# Designing a minibinder for Elongator complex protein 6

The target was Elongator complex protein 6 from Chalcidoidea.

Target sequence: MEEVREAIGIDKVDMSGNFIFIEEQHNADANFVLHAITSHCRDTNKIVCFALFHNTFGHFHNVGMKLGYNLRKELNSSVRIVEPLKIISKNIHRENKAYAAPQVTDNKLPEFDIKNKSSHLVKQLAQIIKDECISIKKGLINQKVYLIIDDLSHLFDFGLSFQDIWLFIRYLRSFVNFEPHLTFCIASHVYKAAQEVCHPNITAICLRHFADLVINVQPLETGFSKNVSGKMIVNWKSQQQRLKFKWSEEMIYLFKLLDRQVKLFAPGSSHIM

Starting binder: NELGLEFLDFLEVLFDELMEEAGGDPKAVKKVRKFAAKQLDEFLNNDEFFDPDDEEVPRQYERLERRYVS

Here is the predicted structure of the unmutated complex.
């Protein structure tokens, strides 16, 4: 993971109050970027908070064990997790039954009508993340915090509008008022060739607009090859940062996923042996 | 209010990008106009964005509606 961390530059820049967007193109797998960021947090003694909508904590833990760190050992200390939709689903069940006997029908799942109360729902989602991950810092004063959202596009599966997602992102950004050393890391899946105006692709425009660092993970144009798994494009918004570290506007890498590492082929070093 | 103006400023960026992607294709432009109309209509119904005492929010809303919907 050291090659990925070096390529994206997060070991060189203090990301406090800043925003990383991991843009996963259709048919690409950007999980290795999330693991590199997690590895950065573990090696630099940062708090990592997972707001999980896609991958399980078990997935992050199992990969961490292969990379030499134990996320489960640090739970409720420097590692925090929340599954916001599970918490909201549980709260809706309790509220619907607060005045009645226990539910006796197993065939009825709670129907989630978010069209009429969606602004309240996104506030609740943001507040859950704040309470479960951000507000608890016992014994970890002055440590920097990464909030990893994996993966924001899954919220559209529950009928949230673009306006709702924009509000959710905006509420998350307000957390720096309570934790000024917070770094946001948001993964979201996109479709390159949406012929319809679709919420995931519009959300990506929003995220690129707000991000200080964009990491775009793409499949090869011709699919997989034996020696290359895909392409990663790194974009730092700040020209000042780019000049300081001699970064181009777009840094393009080919990558190969291996069992315990990711190999990168830097721009202009297309010599593949 | 500040939140409402922030969202409307973003909608302008978004609508411009969608219109550029449409490239003048009448079918694609029509879809962008319908999307823009929907977003502006939803904006009016969201209390988080809309403050009737704020003159700048209605002015910005009307400018976007005229430019992208009408």
């Amino acid at each position: 993971m050291e090659e990925v961390r070096e390529a994206i530059g997060i070991d060189k820049v203090d990301m406090s109050g800043n925003f990383i967007f991991i843009e996963e193109q259709h048919n690409a797998d950007a999980n290795f970027v999330l693991h590199a960021i997690t590895s950065h947090c573990r090696d630099t003694n940062k708090i990592v908070c997972f707001a999980l909508f896609h991958n399980t904590f078990g997935h992050f833990h199992n990969v961490g064990m292969k990379l030499g760190y134990n996320l489960r050992k640090e739970l409720n200390s420097s590692v925090r997790i929340v599954e916001p939709l599970k918490i909201i689903s549980k709260n809706i069940h309790r509220e619907n039954k607060a005045y009645a006997a226990p539910q006796v029908t197993d065939n009825k799942l709670p129907e989630f009508d978010i069209k009429n109360k969606s602004s309240h729902l996104v506030k609740q989602l943001a507040q859950i993340i704040k309470d479960e991950c951000i507000s608890i810092k016992k014994g970890l004063i002055n440590q920097k915090v990464y909030l990893i959202i994996d993966d924001l596009s899954h919220l559209f599966d529950f009928g949230l509008s673009f306006q709702d997602i924009w509000l959710f992102i905006r509420y998350l950004r307000s957390f720096v008022n309570f934790e000024p050393h917070l770094t946001f890391c948001i993964a979201s899946h996109v479709y390159k060739a949406a012929q319809e105006v679709c919420h995931p692709n519009i959300t990506a425009i929003c995220l690129r607009h707000f991000a200080d660092l964009v990491i775009n993970v793409q499949p090869l144009e011709t699919g997989f090859s034996k020696n290359v798994s895909g392409k990663m494009i790194v974009n730092w918004k700040s020209q000042q940062q780019r000049l300081k570290f001699k970064w181009s506007e777009e840094m393009i890498y080919l990558f190969k996923l291996l069992d315990r590492q990711v190999k990168l082929f830097a721009p202009g070093s297309s010599h593949i042996m | 209010n500040e939140l409402g103006l922030e969202f409307l400023d973003f909608l302008e960026v978004l609508f411009d990008e969608l219109m550029e992607e449409a490239g003048g294709d009448p079918k694609a432009v029509k879809k962008v106009r319908k999307f823009a109309a929907k977003q502006l209509d939803e904006f009016l119904n969201n209390d988080e964005f809309f403050d009737p005492d704020d003159e700048e929010v209605p002015r910005q809303y009307e400018r976007l509606e005229r430019r992208y919907v009408s």

All structures and binding changes described here were computed by a predictive model, and none was measured in the lab.

Trial 1. We begin with F10I/E42A. The binder's F10, in helix 1, lay against target residues F162, W166, I205, C206 and H209, while E42, in helix 2, grazed S161 and Q163. Here's my read on the pair: probably a loss in affinity, so the starting design remained the running best. I10 reached only W166 and C206, and A42 brushed Q163. A short, branched side chain probably could not cover the ring's broad footprint, although E42A may have contributed.

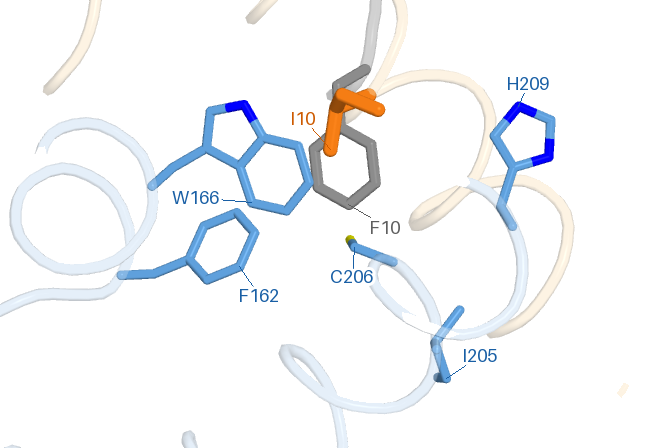
F10I is shown with target residues F162, W166, I205, C206 and H209, with the old side chain gray, the new one orange and the target blue. Throughout, dashed lines are the polar contacts of just the one model drawn; only those that persist from model to model count as bonds in the text.

Trial 2. F7W/F10M changed two helix 1 rings, including F7, which touched the target's F162, Q163 and W166. This pair was expected to lower affinity sharply and was dropped. W7 kept all three partners, but M10 met C206, H209 and F210, leaving F162, W166 and I205 behind. I suspect the lost aromatic packing at position 10, though the bulkier W7 was not tested alone.

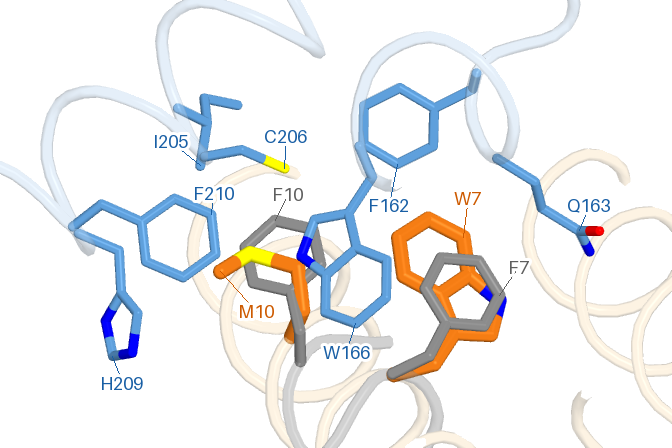
F7W and F10M are shown with target residues F162, Q163, W166 and H209.

Trial 3. E6L/K31N replaced two charged binder residues. E6, in helix 1, rested on the target's W166 and R170 and formed a salt bridge with the latter; K31, in helix 2, formed one with E196. When these mutations were modeled, the complex was destabilized, and the running best stood. L6 touched only W166, and N31 stayed against E196 without a charge to offer. Losing either salt bridge could explain the result.

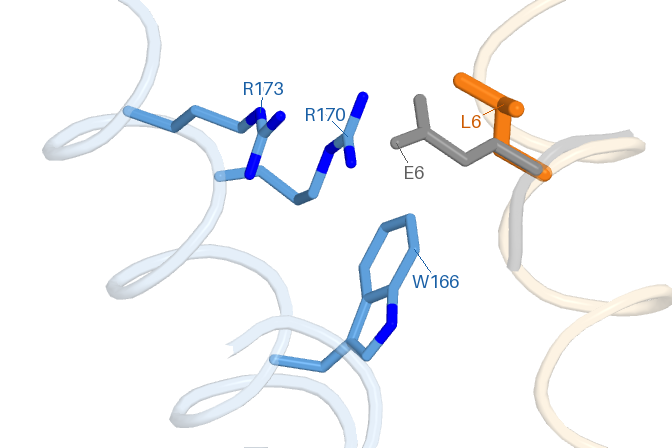
E6L is shown with target residues W166, R170 and R173.

Trial 4. Next came V32I/F35Y/E48L. In helix 2, V32 had no lasting target contact, and F35 touched the target's V197 and I202. The binder's loop residue E48 made a salt bridge with K123 and a hydrogen bond with Y171. In silico, the combination should raise affinity, and it became the running best. I32 remained out of contact, Y35 kept V197, and L48 skimmed S119, L167 and Y171. Elsewhere, the binder's L18 picked up I202. Leucine may suit the greasy surface near L167, but the contacts do not clearly explain the gain.

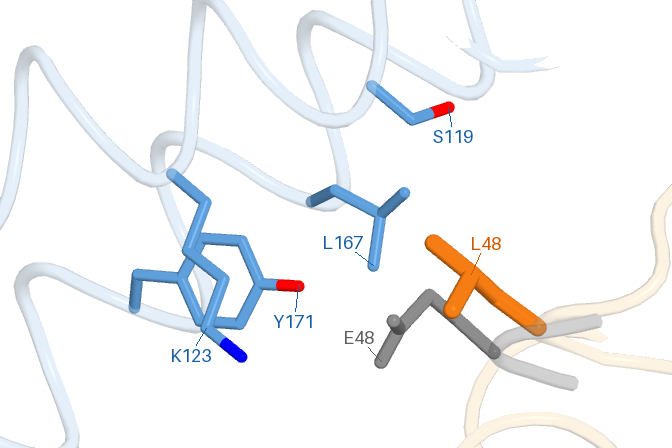
E48L is shown with target residues S119, K123, L167 and Y171.

Trial 5. F10S/L48S put serines in place of the binder's F10, then touching F162, W166, C206 and H209, and the lightly engaged L48. My read was a probable loss in affinity, so neither was kept. S10 touched only W166, with which it formed a hydrogen bond, and S48 sat against L167. One polar contact was apparently poor compensation for shrinking two hydrophobic side chains.

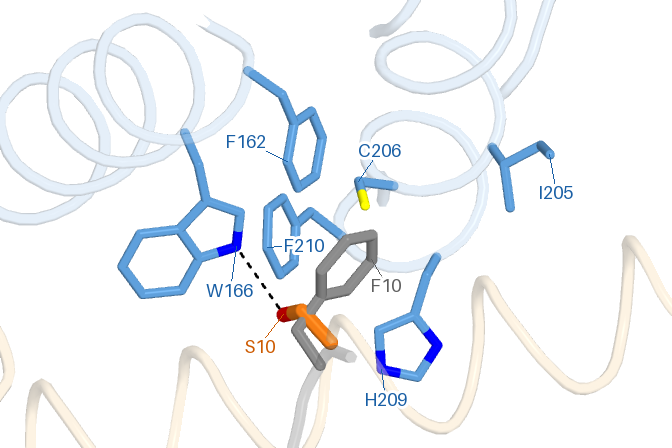
F10S is shown with target residues F162, W166, C206 and H209.

Trial 6. E6Q/E42Q/F43L altered the binder's salt bridge partner for R170 and two helix 2 residues that just reached the target's Q163. The set was expected to lower affinity greatly and was discarded. Q6 stayed on W166 but offered R170 only a hydrogen bond, while Q42 and L43 remained peripheral. The missing charge is one candidate cause; F43L might also have disturbed the binder's own packing.

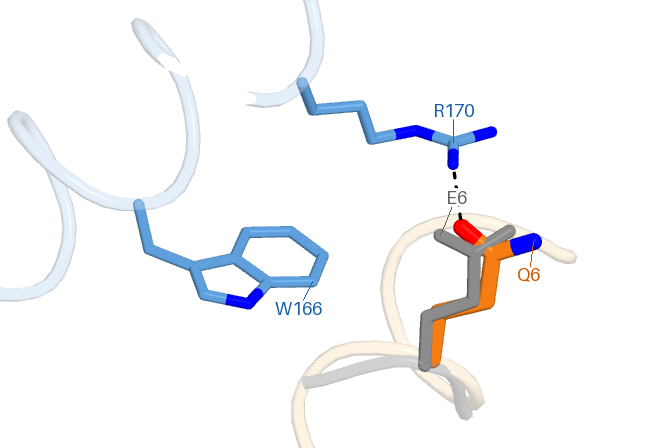
E6Q is shown with target residues W166 and R170.

Trial 7. K31R/Y35H/E42Y fell entirely in helix 2. By then K31 had no persistent target contact, Y35 leaned on the target's V197, and E42 grazed Q163. The modeled complex was strongly destabilized, leaving the running best unchanged. Yet R31 touched Q195 and formed a salt bridge with E196, H35 kept V197, and Y42 settled against Q163. These contacts do not account for the drop, and they remind us that adding interactions need not improve a design.

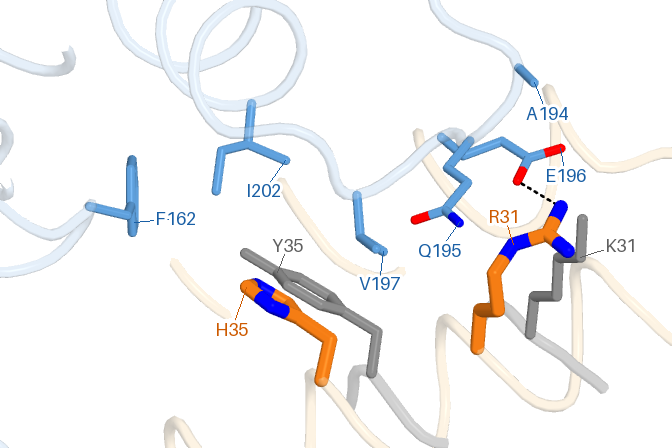
K31R and Y35H are shown with target residues Q195, E196, V197 and I202.

Trial 8. E6M/D25E/E42D changed three binder acids: E6 beside the target's W166 and R170, D25 in a loop without regular target contact, and E42 at the edge of Q163. In silico, these changes should lower affinity considerably, so they were set aside. M6 touched W166 and R170 but could not form a salt bridge, and the binder's L3 lost R170. E25 stayed out of contact, and D42 gained a backbone hydrogen bond with Q163. Neutralizing position 6 was again a plausible cost.

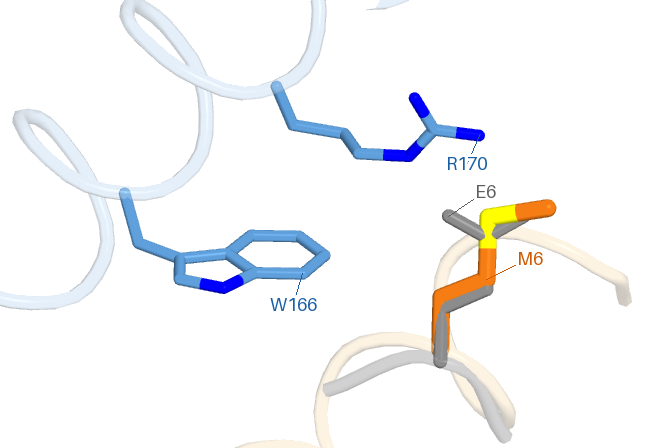
E6M is shown with target residues W166 and R170.

Trial 9. E21Q/Q39E/Y61R touched all three binder helices. Neither E21 in helix 1 nor Y61 in helix 3 consistently met the target, and Q39 in helix 2 skimmed F162 and Q163. Here I read a probable gain in affinity, and all three entered the running best. Q21 brushed A194, Q195 and I205, E39 kept the same light contacts, and R61 made none that lasted. Removing an acid near the target's E196 might have helped, but the contacts give no clear explanation.

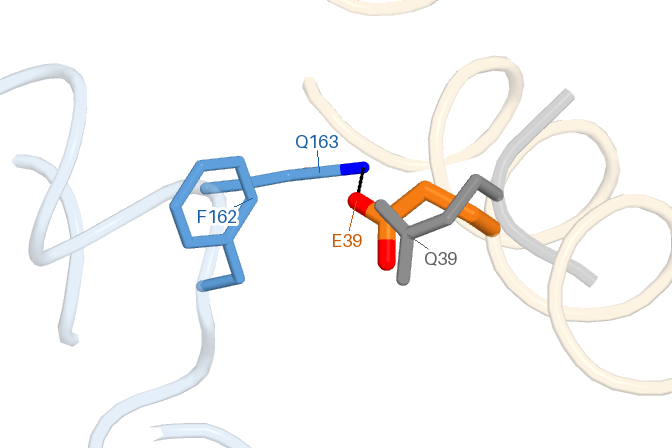
Q39E is shown with target residues F162 and Q163.

Trial 10. E42Q/F49L changed the binder's E42, still on the fringe of Q163, and loop residue F49, which lay against the target's Q163, W166 and L167. The pair was expected to raise affinity and became the running best. Both new residues kept their predecessors' partners. Nearby, the binder's E39 gained a backbone hydrogen bond with Q163, and L48 made firmer contact with L167. Perhaps the smaller leucine let the loop sit closer, though E42Q could share the credit.

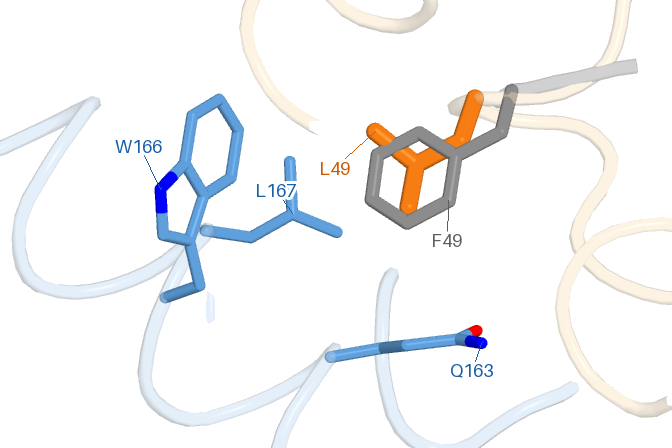
F49L is shown with target residues Q163, W166 and L167.

Trial 11. E17L/L49F replaced helix 1's E17, which rested on the target's I205, and restored phenylalanine beside Q163, W166 and L167. When this was modeled, the complex was destabilized, so the running best held. L17 only grazed I205. F49 had the same partners as L49, but E39 lost its hydrogen bond to Q163 and L48 loosened from L167. That reversal supports leucine at position 49, although E17L prevents a clean comparison.

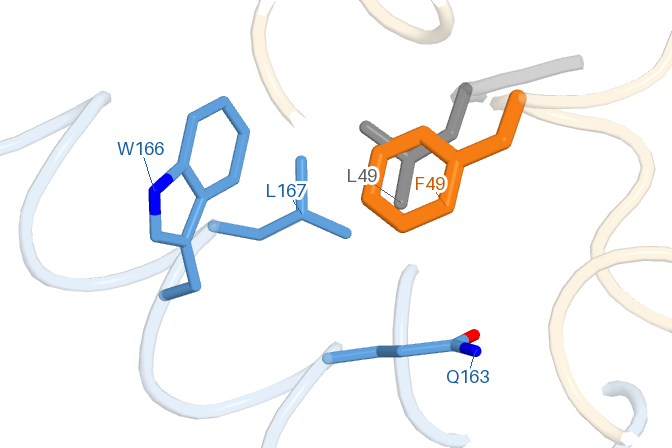
L49F is shown with target residues Q163, W166 and L167.

Trial 12. E6D/L18E shortened the acid facing the target's W166 and R170 and replaced a helix 1 leucine that touched I205. In silico, affinity should fall steeply, and the pair was rejected. D6 preserved the salt bridge and the contact with W166, whereas E18 scarcely reached I205 and the binder's E17 lost it. A charge beside that hydrophobic patch seems the likelier problem, but aspartate's shorter reach and poorer helix propensity may also have mattered.

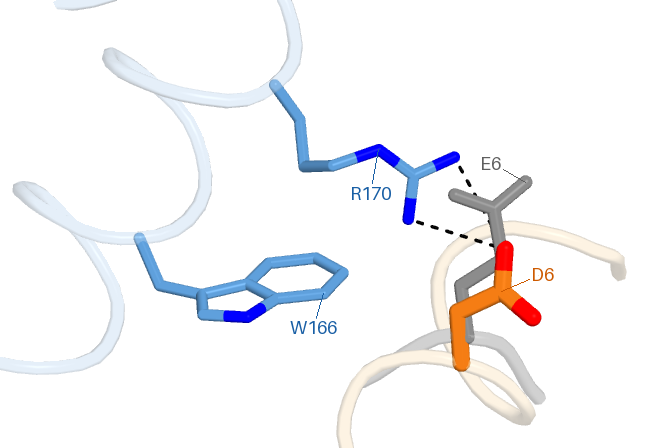
E6D is shown with target residues W166 and R170.

Trial 13. F7L/F10W/D47L changed both helix 1 rings that met the target's F162 and W166, along with loop residue D47, which touched and hydrogen-bonded to H120. My read was probably a large loss in affinity, and nothing was carried forward. The binder could not be placed reliably, so I cannot describe new contacts. Resizing both rings may have spoiled their fit, and leucine could not have replaced aspartate's side-chain hydrogen bonding.

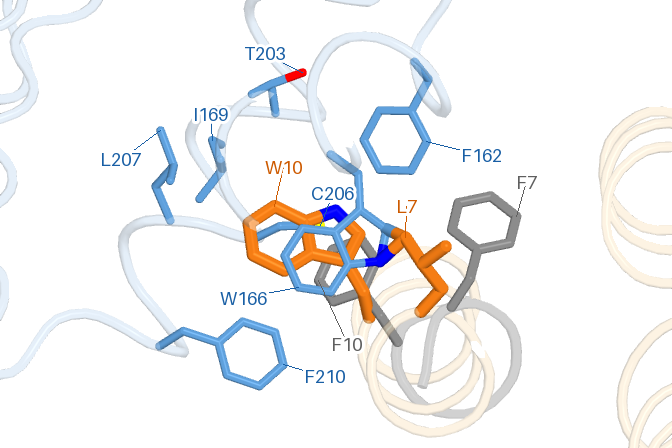
F7L and F10W are shown with target residues F162, W166, C206 and F210.

Trial 14. In F7N/Q21V/L48N, the outgoing F7 touched the target's F162, Q163 and W166, Q21 brushed I205, and L48 lay against S119, H120 and L167. These mutations were expected to lower affinity severely and were not kept. Again, the model found no trustworthy binding arrangement. Swapping two hydrophobic contact residues for asparagine plausibly removed too much nonpolar surface.

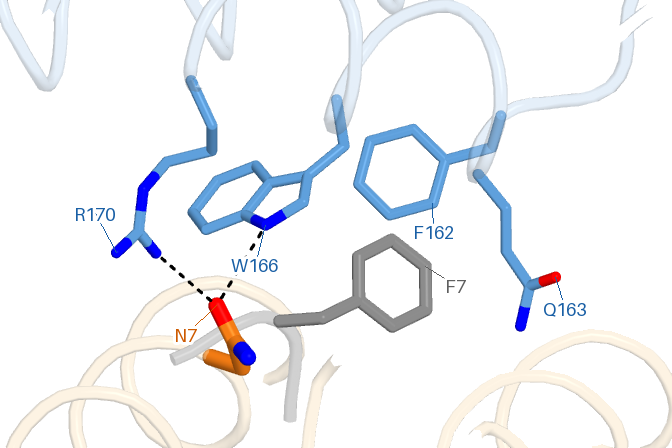
F7N is shown with target residues F162, Q163, W166 and R170.

The best design overall came from trial 10 and carried E21Q/V32I/F35Y/Q39E/E42Q/E48L/F49L/Y61R. It was predicted to bind far better than the starting design, with a confidently modeled interface.

Final binder: NELGLEFLDFLEVLFDELMEQAGGDPKAVKKIRKYAAKELDQFLNNDLLFDPDDEEVPRQRERLERRYVS

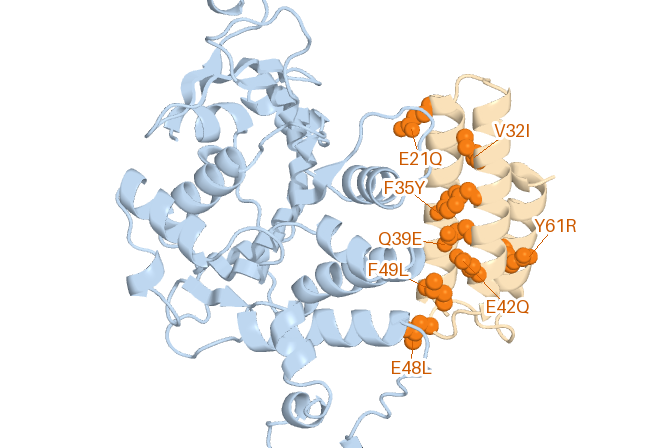
The whole final complex is shown with the target pale blue, the binder pale orange and the side chains that differ from the start as orange spheres.

So what does this target want? The predictions favor phenylalanines at binder positions 7 and 10, against the target's F162 and W166, with F10 also spanning I205, C206 and H209. They favor glutamate at position 6, paired with R170, and hydrophobic cover for V197, I202 and I205 from L14, L18 and Y35. In the binder's loop, they favor leucines at 48 and 49 beside L167, with hydrogen bonds from N46 to S119 and Q163, from D47 to H120, and from helix 2's E39 to Q163.

The predictions argue against resizing the two phenylalanines, neutralizing or shortening E6, charging position 18, or putting small polar residues at 48. Because every trial combined mutations, each of these preferences remains an inference.